The target is a YqcC family protein from Shewanella, possibly a single domain of it. The site in question combines a largely hydrophobic helical surface with loops on either side, and the binder is a nanobody of 120 residues.

Target sequence: MPFLATEKLLLALEVELKALGMWSTTAPDEAALTSQVPFACDSMAFEAWLQFILLPKMRLLIEAQMPLPSSIATAPMAEHVWGEAPTYRNLITLLRALDELLTKQAR

Starting nanobody: QVQLQESGGGSVQAGGSLRLSCVASGSISSRLDFDWYRQAPGKQRELVAGIDSDGSTNYGDFVKGRFTISRDNAKNTVYLQMDSLKPEDTAVYYCAADILRYPSFPNFYWGHGTQVTVSS

Computed backbone of the complex, before any changes:
């Protein structure tokens, strides 16, 4: 499992979210956290899903030395939400790197 | 490393009962959330029941009160009590586990499955 490489990407994602002003001090409510829809897109913004679901979940999997997911497809979702706007290019690039890393380690 | 082993499957007459067990091995098994899924031939895998690490439960709509999920953390085991079984319940049943479960995030740990066959 490529835990170190994944940790570095997760840190880079957090840094980029903060640099873009997308890091919130207010967590989503319980209903949003238990959404059954992919990326909780019915109840929170994608950047909130990255901050409050993806990052904490991935970090706990690494801490517990559990298998990482083989496919999350975060980059397609980011491209859907933000398009090709230059402001989000670095963030989307990091999400592509994460998706690719996870796909390679699965098989 | 988490490993999941299902048991308790088999053949039963309609109206009968079975109890499935899933034993989790690994140092963090008490922190896991568990799900039971099933997959009948030619159908998509579907959620049967889930139980999180604090004991909260949820059920698929088709269960209609017939199945009960429970856990025994001392034995690192999750159970699915299946009552009033119908031929439509015939499927392979899979135990799945996750840590810090968010339903919008996919589950990662699957057992090998146990066959349940319900005869009319």
């Amino acid at each position: 499992m490529p835990f170190l490489a994944t940790e570095k990407l997760l840190l880079a994602l957090e840094v980029e979210l903060k640099a873009l002003g997308m890091w919130s001090t207010t967590a989503p409510d319980e209903a949003a956290l238990t959404s059954q829809v992919p990326f909780a897109c019915d109840s929170m913004a994608f950047e909130a899903w990255l901050q409050f679901i993806l990052l904490p979940k991935m970090r706990l999997l690494i801490e517990a030395q559990m298998p990482l997911p083989s496919s999350i497809a975060t980059a397609p979702m980011a491209e859907h939400v933000w398009g090709e706007a230059p402001t989000y290019r670095n963030l989307i690039t990091l999400l592509r790197a994460l998706d690719e890393l996870l796909t390679k380690q699965a098989r | 490393q988490v490993q999941l082993q299902e048991s308790g499957g088999g053949s039963v007459q309609a109206g009968g009962s079975l109890r499935l067990s899933c034993v989790a091995s690994g140092s963090i098994s008490s922190r896991l959330d568990f799900d039971w899924y099933r997959q009948a031939p030619g159908k998509q895998r579907e959620l049967v029941a889930g139980i999180d690490s604090d004991g909260s439960t949820n059920y698929g709509d088709f269960v209609k009160g017939r199945f009960t999920i429970s856990r025994d953390n001392a034995k690192n085991t999750v159970y699915l009590q299946m009552d009033s079984l119908k031929p439509e319940d015939t499927a392979v049943y899979y135990c799945a586990a996750d840590i810090l479960r968010y339903p919008s995030f996919p589950n990662f740990y699957w057992g090998h499955g146990t066959q349940v066959t319900v005869s009319s």

Residues are numbered sequentially along each chain, without an antibody numbering scheme. Nothing here is measured: the structures are computed, and every outcome is inferred from them.

The starting nanobody meets the target mainly through CDR3, while CDR1 rests against the target's M66. A script picks the edits, and each design is built on the best one so far, the current lead, and compared with it. Edited residues always belong to the binder, and the residues they touch belong to the target.

We begin in CDR3 with Y102G and F105L. Y102 lies against L33 and I53, and F105 sits among W49, I53, K57, M58, P69 and I72. The calculation strongly disfavors the pair, and no reliable pose emerges. Removing both rings probably leaves hydrophobic surface uncovered, though we cannot divide the blame.

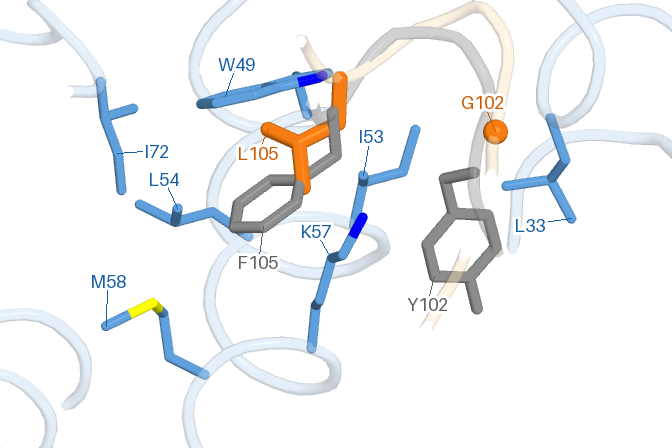
Y102G and F105L near the target's L33, W49 and I53, with old side chains gray, new ones orange and target residues blue. Here and below, any dashes link polar atoms that lie close in one sampled model; the text counts only contacts that most of the models share.

Next come D98N and F108N, also in CDR3. D98 forms a salt bridge with K57, and F108 covers L61, L68 and P69. This design is disfavored. N98 keeps only a hydrogen bond to K57, and N108 finds no lasting partner. In CDR1, R31 gains a salt bridge to E63 while I28 leaves M66. The lost charge pairing, the lost packing or both could be responsible.

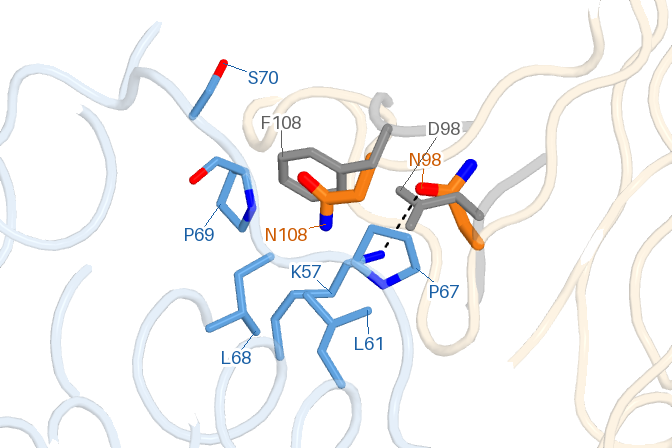
D98N and F108N with the target's K57, L61, L68 and P69.

L32D changes a CDR1 leucine that rests on M66. It is heavily disfavored, and the nanobody can no longer be placed with confidence. A likely reason is that aspartate pays to shed its water, and a methionine offers its charge nothing in return.

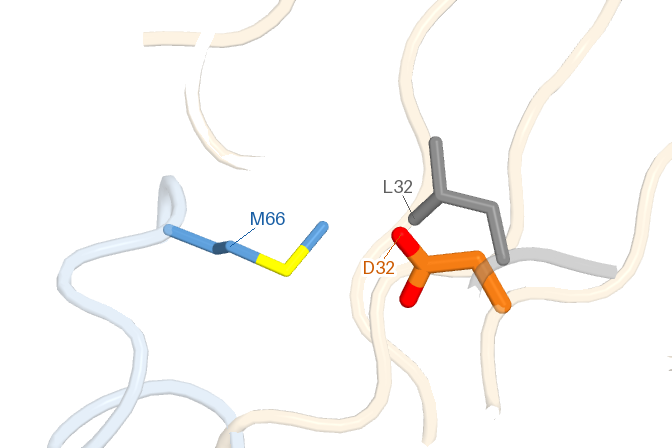
L32D beside the target's M66, with the variant laid onto the earlier pose.

Back in CDR3, we have P106L and F108H. P106 only grazes S71, while F108 has its patch of L61, L68 and P69. The calculation strongly disfavors this design and gives no dependable pose. The proline may help shape the loop, and histidine is more polar than phenylalanine, but neither effect is isolated.

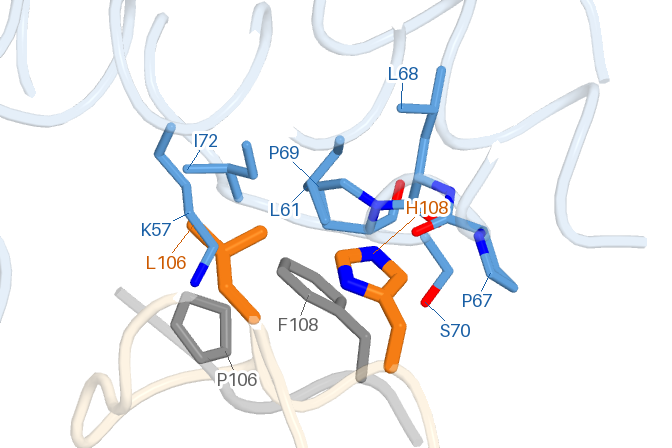
P106L and F108H near the target's L61, L68 and P69, laid onto the earlier pose.

Now take I99L with S104D. I99 touches L60 and M66, and its backbone hydrogen-bonds to K57. S104 pairs backbone to backbone with S35, hydrogen-bonds to W49 and nestles against F39 and A40. The combination is disfavored by a wide margin, leaving the pose uncertain. A charge may fit badly in the serine's niche, although the reshaped side chain at 99 could also matter.

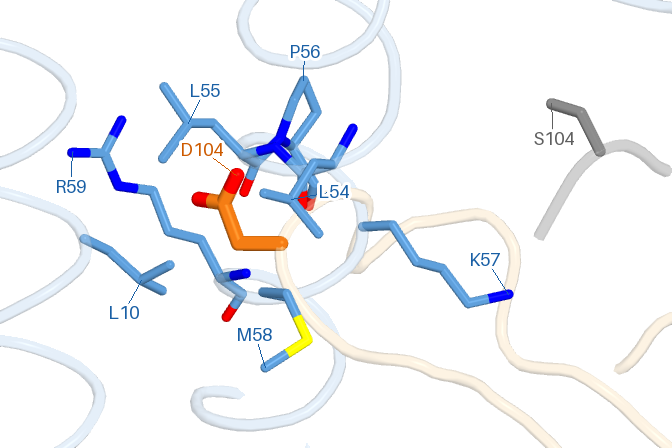
S104D laid onto the earlier pose, with target residues including L54, P56 and K57.

F105S, on its own, replaces the ring that sits among W49, I53, M58 and their neighbors. The calculation comes down hard against it, and no convincing complex forms. Here the loss belongs to one position, and the natural inference is that a small polar serine cannot fill this hydrophobic pocket.

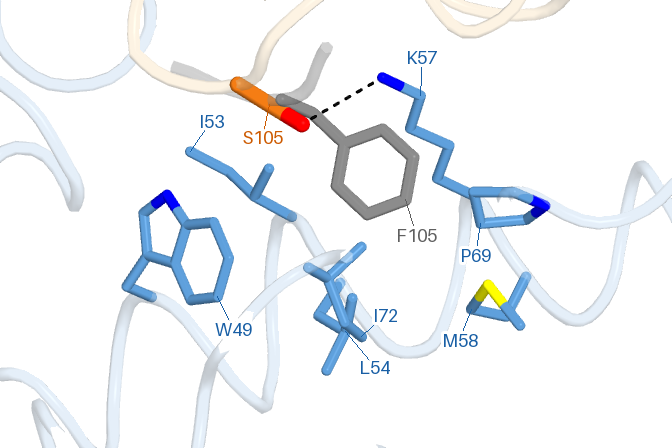
F105S among the target's W49, I53, M58, P69 and I72.

Y102F and F105Y take a hydroxyl off the ring on L33 and I53 and add one to the ring in the pocket. The swap is strongly disfavored, with no trustworthy pose. Keeping both positions aromatic is apparently not enough, though this pair cannot tell us which hydroxyl matters.

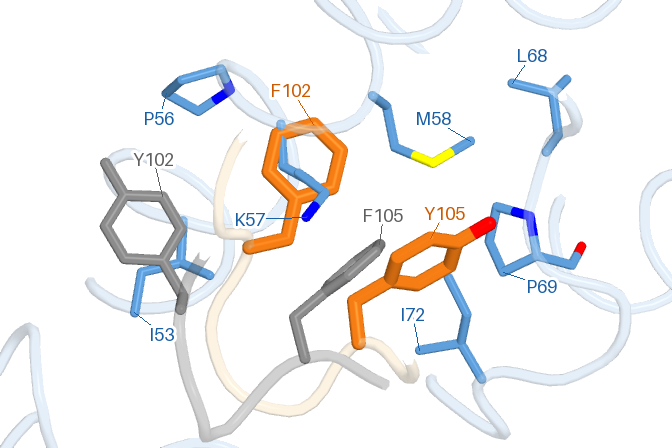
Y102F and F105Y near the target's I53, K57 and M58, laid onto the earlier pose.

Then we have I28T in CDR1 and Y109F in CDR3. Both old residues touch M66, and Y109 also touches P67. The calculation favors this design, so it becomes the current lead and both edits carry forward. T28 makes no steady contact, F109 keeps the tyrosine's partners, and the backbone of F105 gains a hydrogen bond to K57. A plain ring may suit that nonpolar spot, but the credit belongs to the pair.

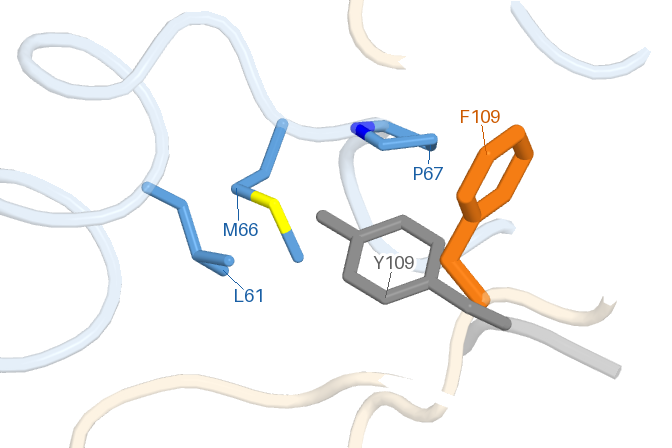
Y109F with the target's L61, M66 and P67.

On this lead, F105Y appears alone. The phenylalanine fills its pocket, where it also touches L54, and has that backbone bond to K57. The edit is sharply disfavored, and the pose becomes unreliable. One hydroxyl is enough to do this, which suggests that the pocket lacks the room or the polar partner for it.

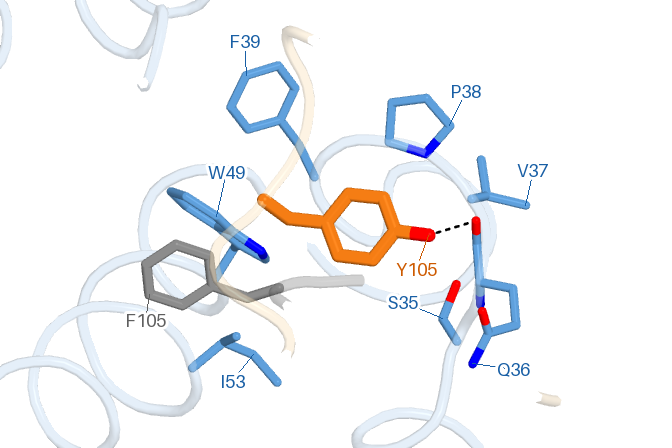
F105Y with target residues including F39, W49 and I53.

Y102D and F105E put acids in place of the ring on L33 and I53 and the ring in the pocket. The calculation strongly disfavors them and settles on no credible pose. Although K57 is close, these surroundings are mostly hydrophobic and probably make a poor home for carboxylates.

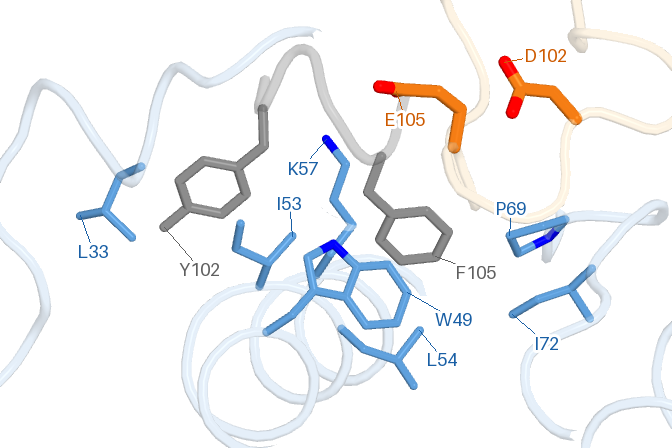
Y102D and F105E near the target's L33, W49, I53 and K57.

Consider L32F with N107Y. L32 rests on M66, while N107, in CDR3, touches P69 and hydrogen-bonds to the backbone of P67. This design is favored, and both edits pass into the current lead. F32 stays on M66. Y107 keeps the asparagine's contacts and spreads onto K57, L61 and M66. R31 gains a salt bridge to E63, while F105 loses its backbone bond to K57. Broader hydrophobic coverage is a plausible explanation, though the edits arrive together.

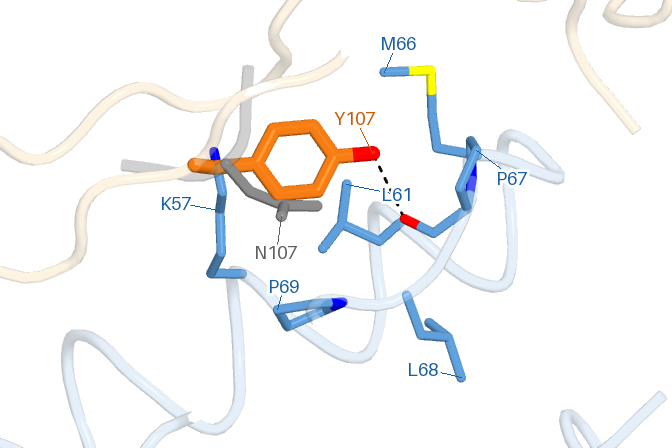
N107Y among the target's K57, L61, M66, P67 and P69.

S27K and R31N both fall in CDR1. S27 hydrogen-bonds to the backbone of A64, and R31 lies on L60 while pairing with E63. The calculation disfavors the result. K27 leans on E63 without forming a salt bridge, and N31 has no steady partner. F32 also leaves M66, and the framework's V2 loses a backbone bond to Q65. Despite some gains elsewhere, this edge seems less well secured without its polar links.

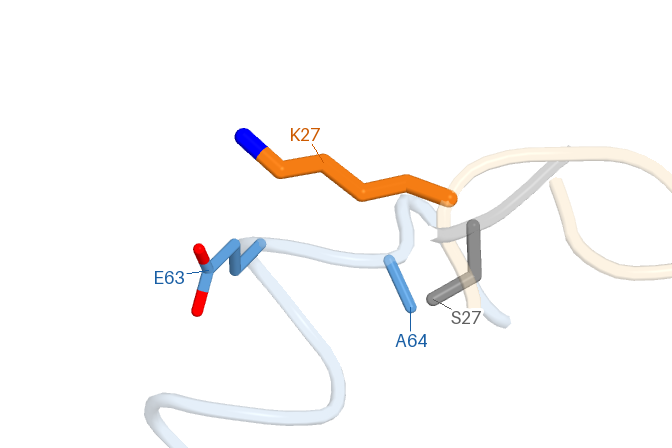
S27K by the target's E63 and A64, with the old binder laid onto the new pose.

F34Y alters a CDR1 residue that has no regular contact with the target. The calculation is essentially indifferent, and the current lead stays. Y34 also stays clear of the target, and the contacts gained and lost elsewhere may simply cancel.

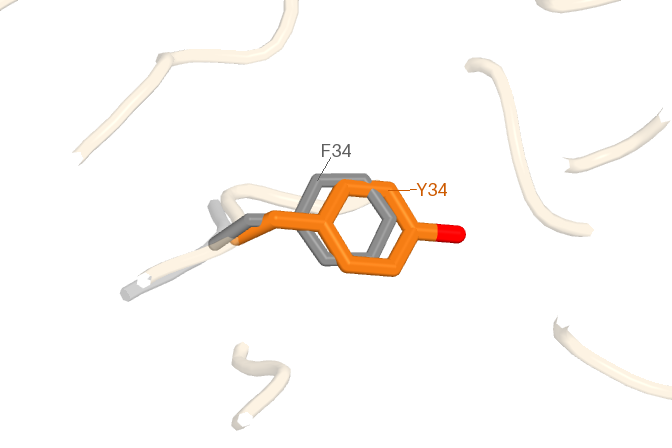
F34Y, with no target residue close enough to draw.

Next are G26Y in CDR1 and R101W in CDR3, where the old residues just brush Q65 and K57, respectively. This design is strongly disfavored, and its placement is in doubt. Such light contacts do not explain the loss, though bulky rings might disturb the shape of either loop.

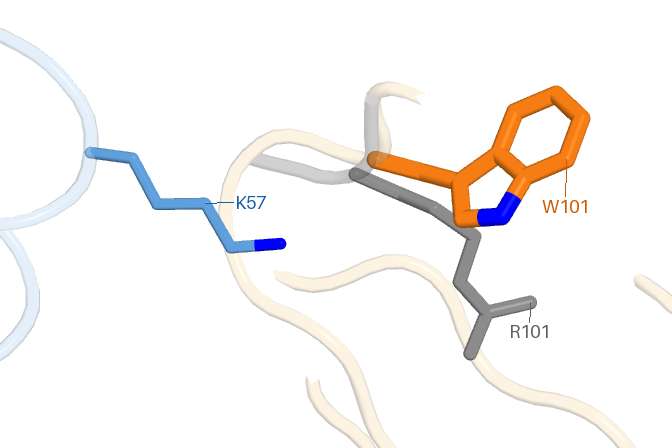
R101W beside the target's K57.

F108K revisits a phenylalanine that, in the current lead, no longer holds any steady contact with the target. The calculation favors the edit, and it is carried forward. K108 makes no steady contact either. I99 gains packing on M66, while F109 leaves M66 and R31 leaves L60. These shifts do not clearly explain the gain. Lysine may suit a position that is now more exposed, whereas the earlier polar replacements came with other edits and removed a ring that still touched the target.

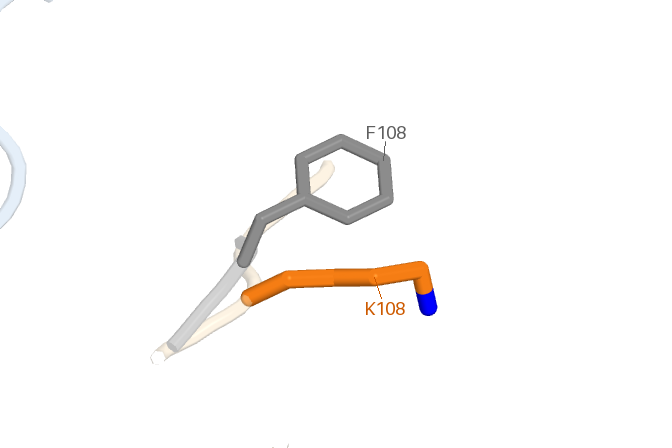
F108K, with no target residue near enough to be shown.

Y102L and Y107N replace the tyrosine on L33 and I53 and the tyrosine spanning K57, L61, M66, P67 and P69. The pair is heavily disfavored. L102 reaches only I53. N107 keeps L61, P69 and the bond to the P67 backbone, but gives up the rest. F105 regains its backbone bond to K57, which apparently cannot offset the reduced coverage.

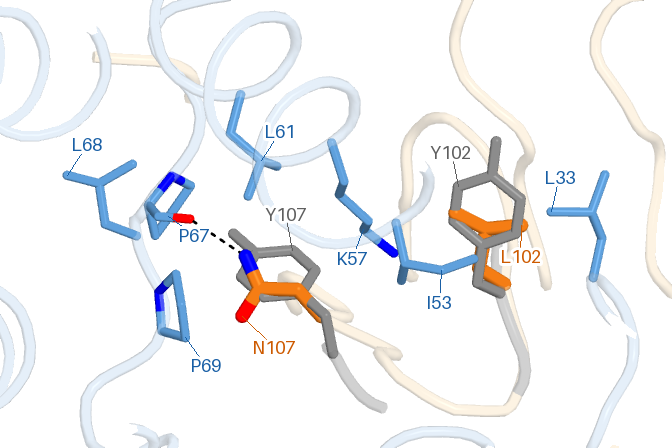
Y102L and Y107N with the target's L33, I53, K57, L61 and P67.

F105Y with Y107H changes the pocket phenylalanine and that same broadly packed tyrosine at 107. Again the calculation strongly disfavors the design. Y105 stays in the pocket and has the backbone bond to K57, but loses M58. H107 shrinks to the contacts that asparagine made, and S104 slips off F39. Since F105Y was costly alone on an earlier lead, we cannot say how much the histidine adds.

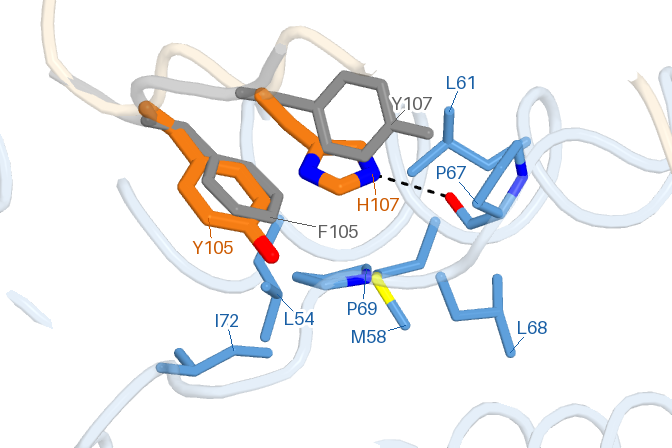
F105Y and Y107H near the target's L54, M58, L61 and P69.

P103G and S104P change neighbors in CDR3. P103 lies on T34 and Q36, and S104 hydrogen-bonds to S35 and W49. These edits are disfavored by a large margin, with no secure pose. Moving the proline probably reshapes the turn, and at 104 it removes both the hydroxyl and the backbone NH.

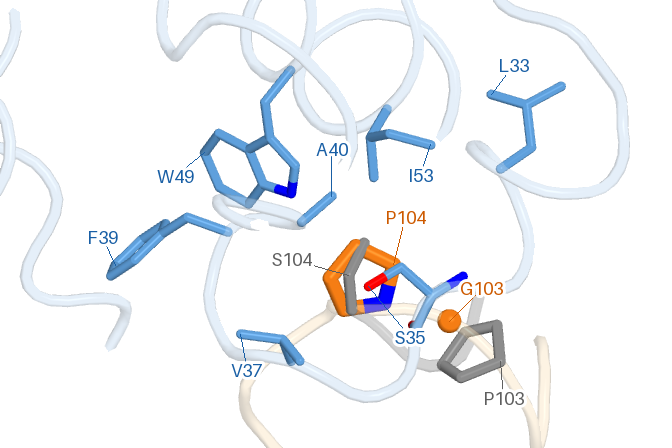
P103G and S104P near the target's S35, F39, A40 and W49.

P103Y and S104Y act on the same proline, against T34 and Q36, and the same hydrogen-bonded serine. The calculation strongly disfavors them. Y103 shifts to L33 and I53, and Y104 lies on Q36 and V37, without the serine's hydrogen bonds. L100 loses P56 and its backbone bond to K57, and I99 loses L61. The rings seem too large for this turn and may displace the loop.

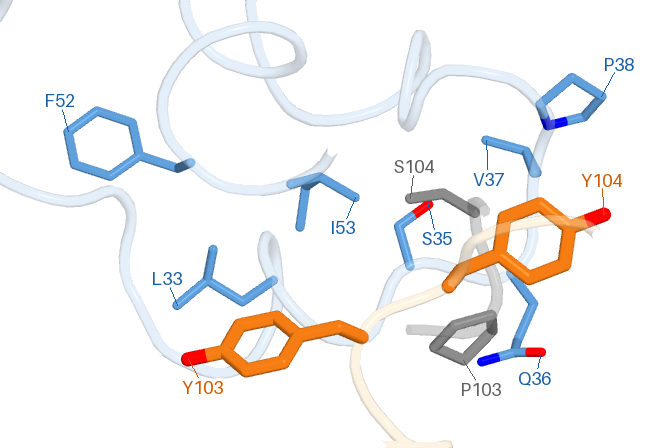
P103Y and S104Y near the target's L33, Q36, V37 and I53.

The best design overall is therefore the one produced by F108K, which also carries I28T, L32F, N107Y and Y109F. The calculation strongly favors it over the start and predicts its interface with confidence.

Final nanobody: QVQLQESGGGSVQAGGSLRLSCVASGSTSSRFDFDWYRQAPGKQRELVAGIDSDGSTNYGDFVKGRFTISRDNAKNTVYLQMDSLKPEDTAVYYCAADILRYPSFPYKFWGHGTQVTVSS

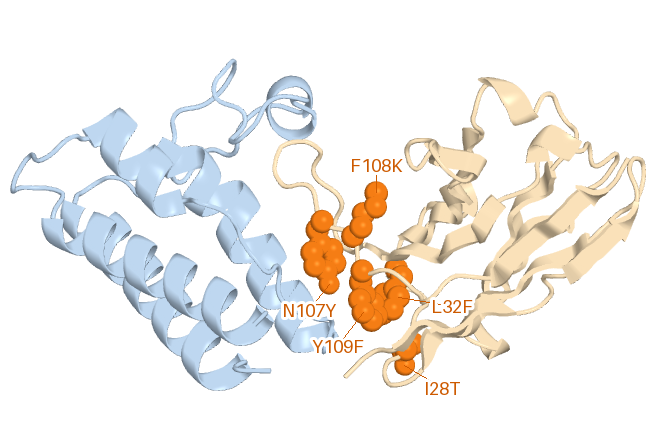
The final complex, with the target pale blue, the binder pale orange and side chains that differ from the start as orange spheres.

So what does this target want? Most clearly, the predictions favor phenylalanine at binder position 105, in the pocket around the target's W49, I53, M58 and I72. Serine and even tyrosine are disfavored there on their own. The predictions also favor a hydrophobic residue at 32, against M66, and disfavor aspartate there.

The evidence from paired edits is less direct. It points to tyrosine at 102 over L33 and I53, tyrosine at 107 across L61 to P69, and a compact P103 and S104 turn beside S35 and W49. The favored design also holds the target's K57 through D98 and the backbones of I99 and L100, pairs R31 with E63, links S27 to the A64 backbone, and rests F109 on P67. Lysine is favored at 108 once that position is off the interface. What the predictions advise against is putting charge on the hydrophobic patches, shrinking the rings that cover them, or crowding the turn with bulky side chains.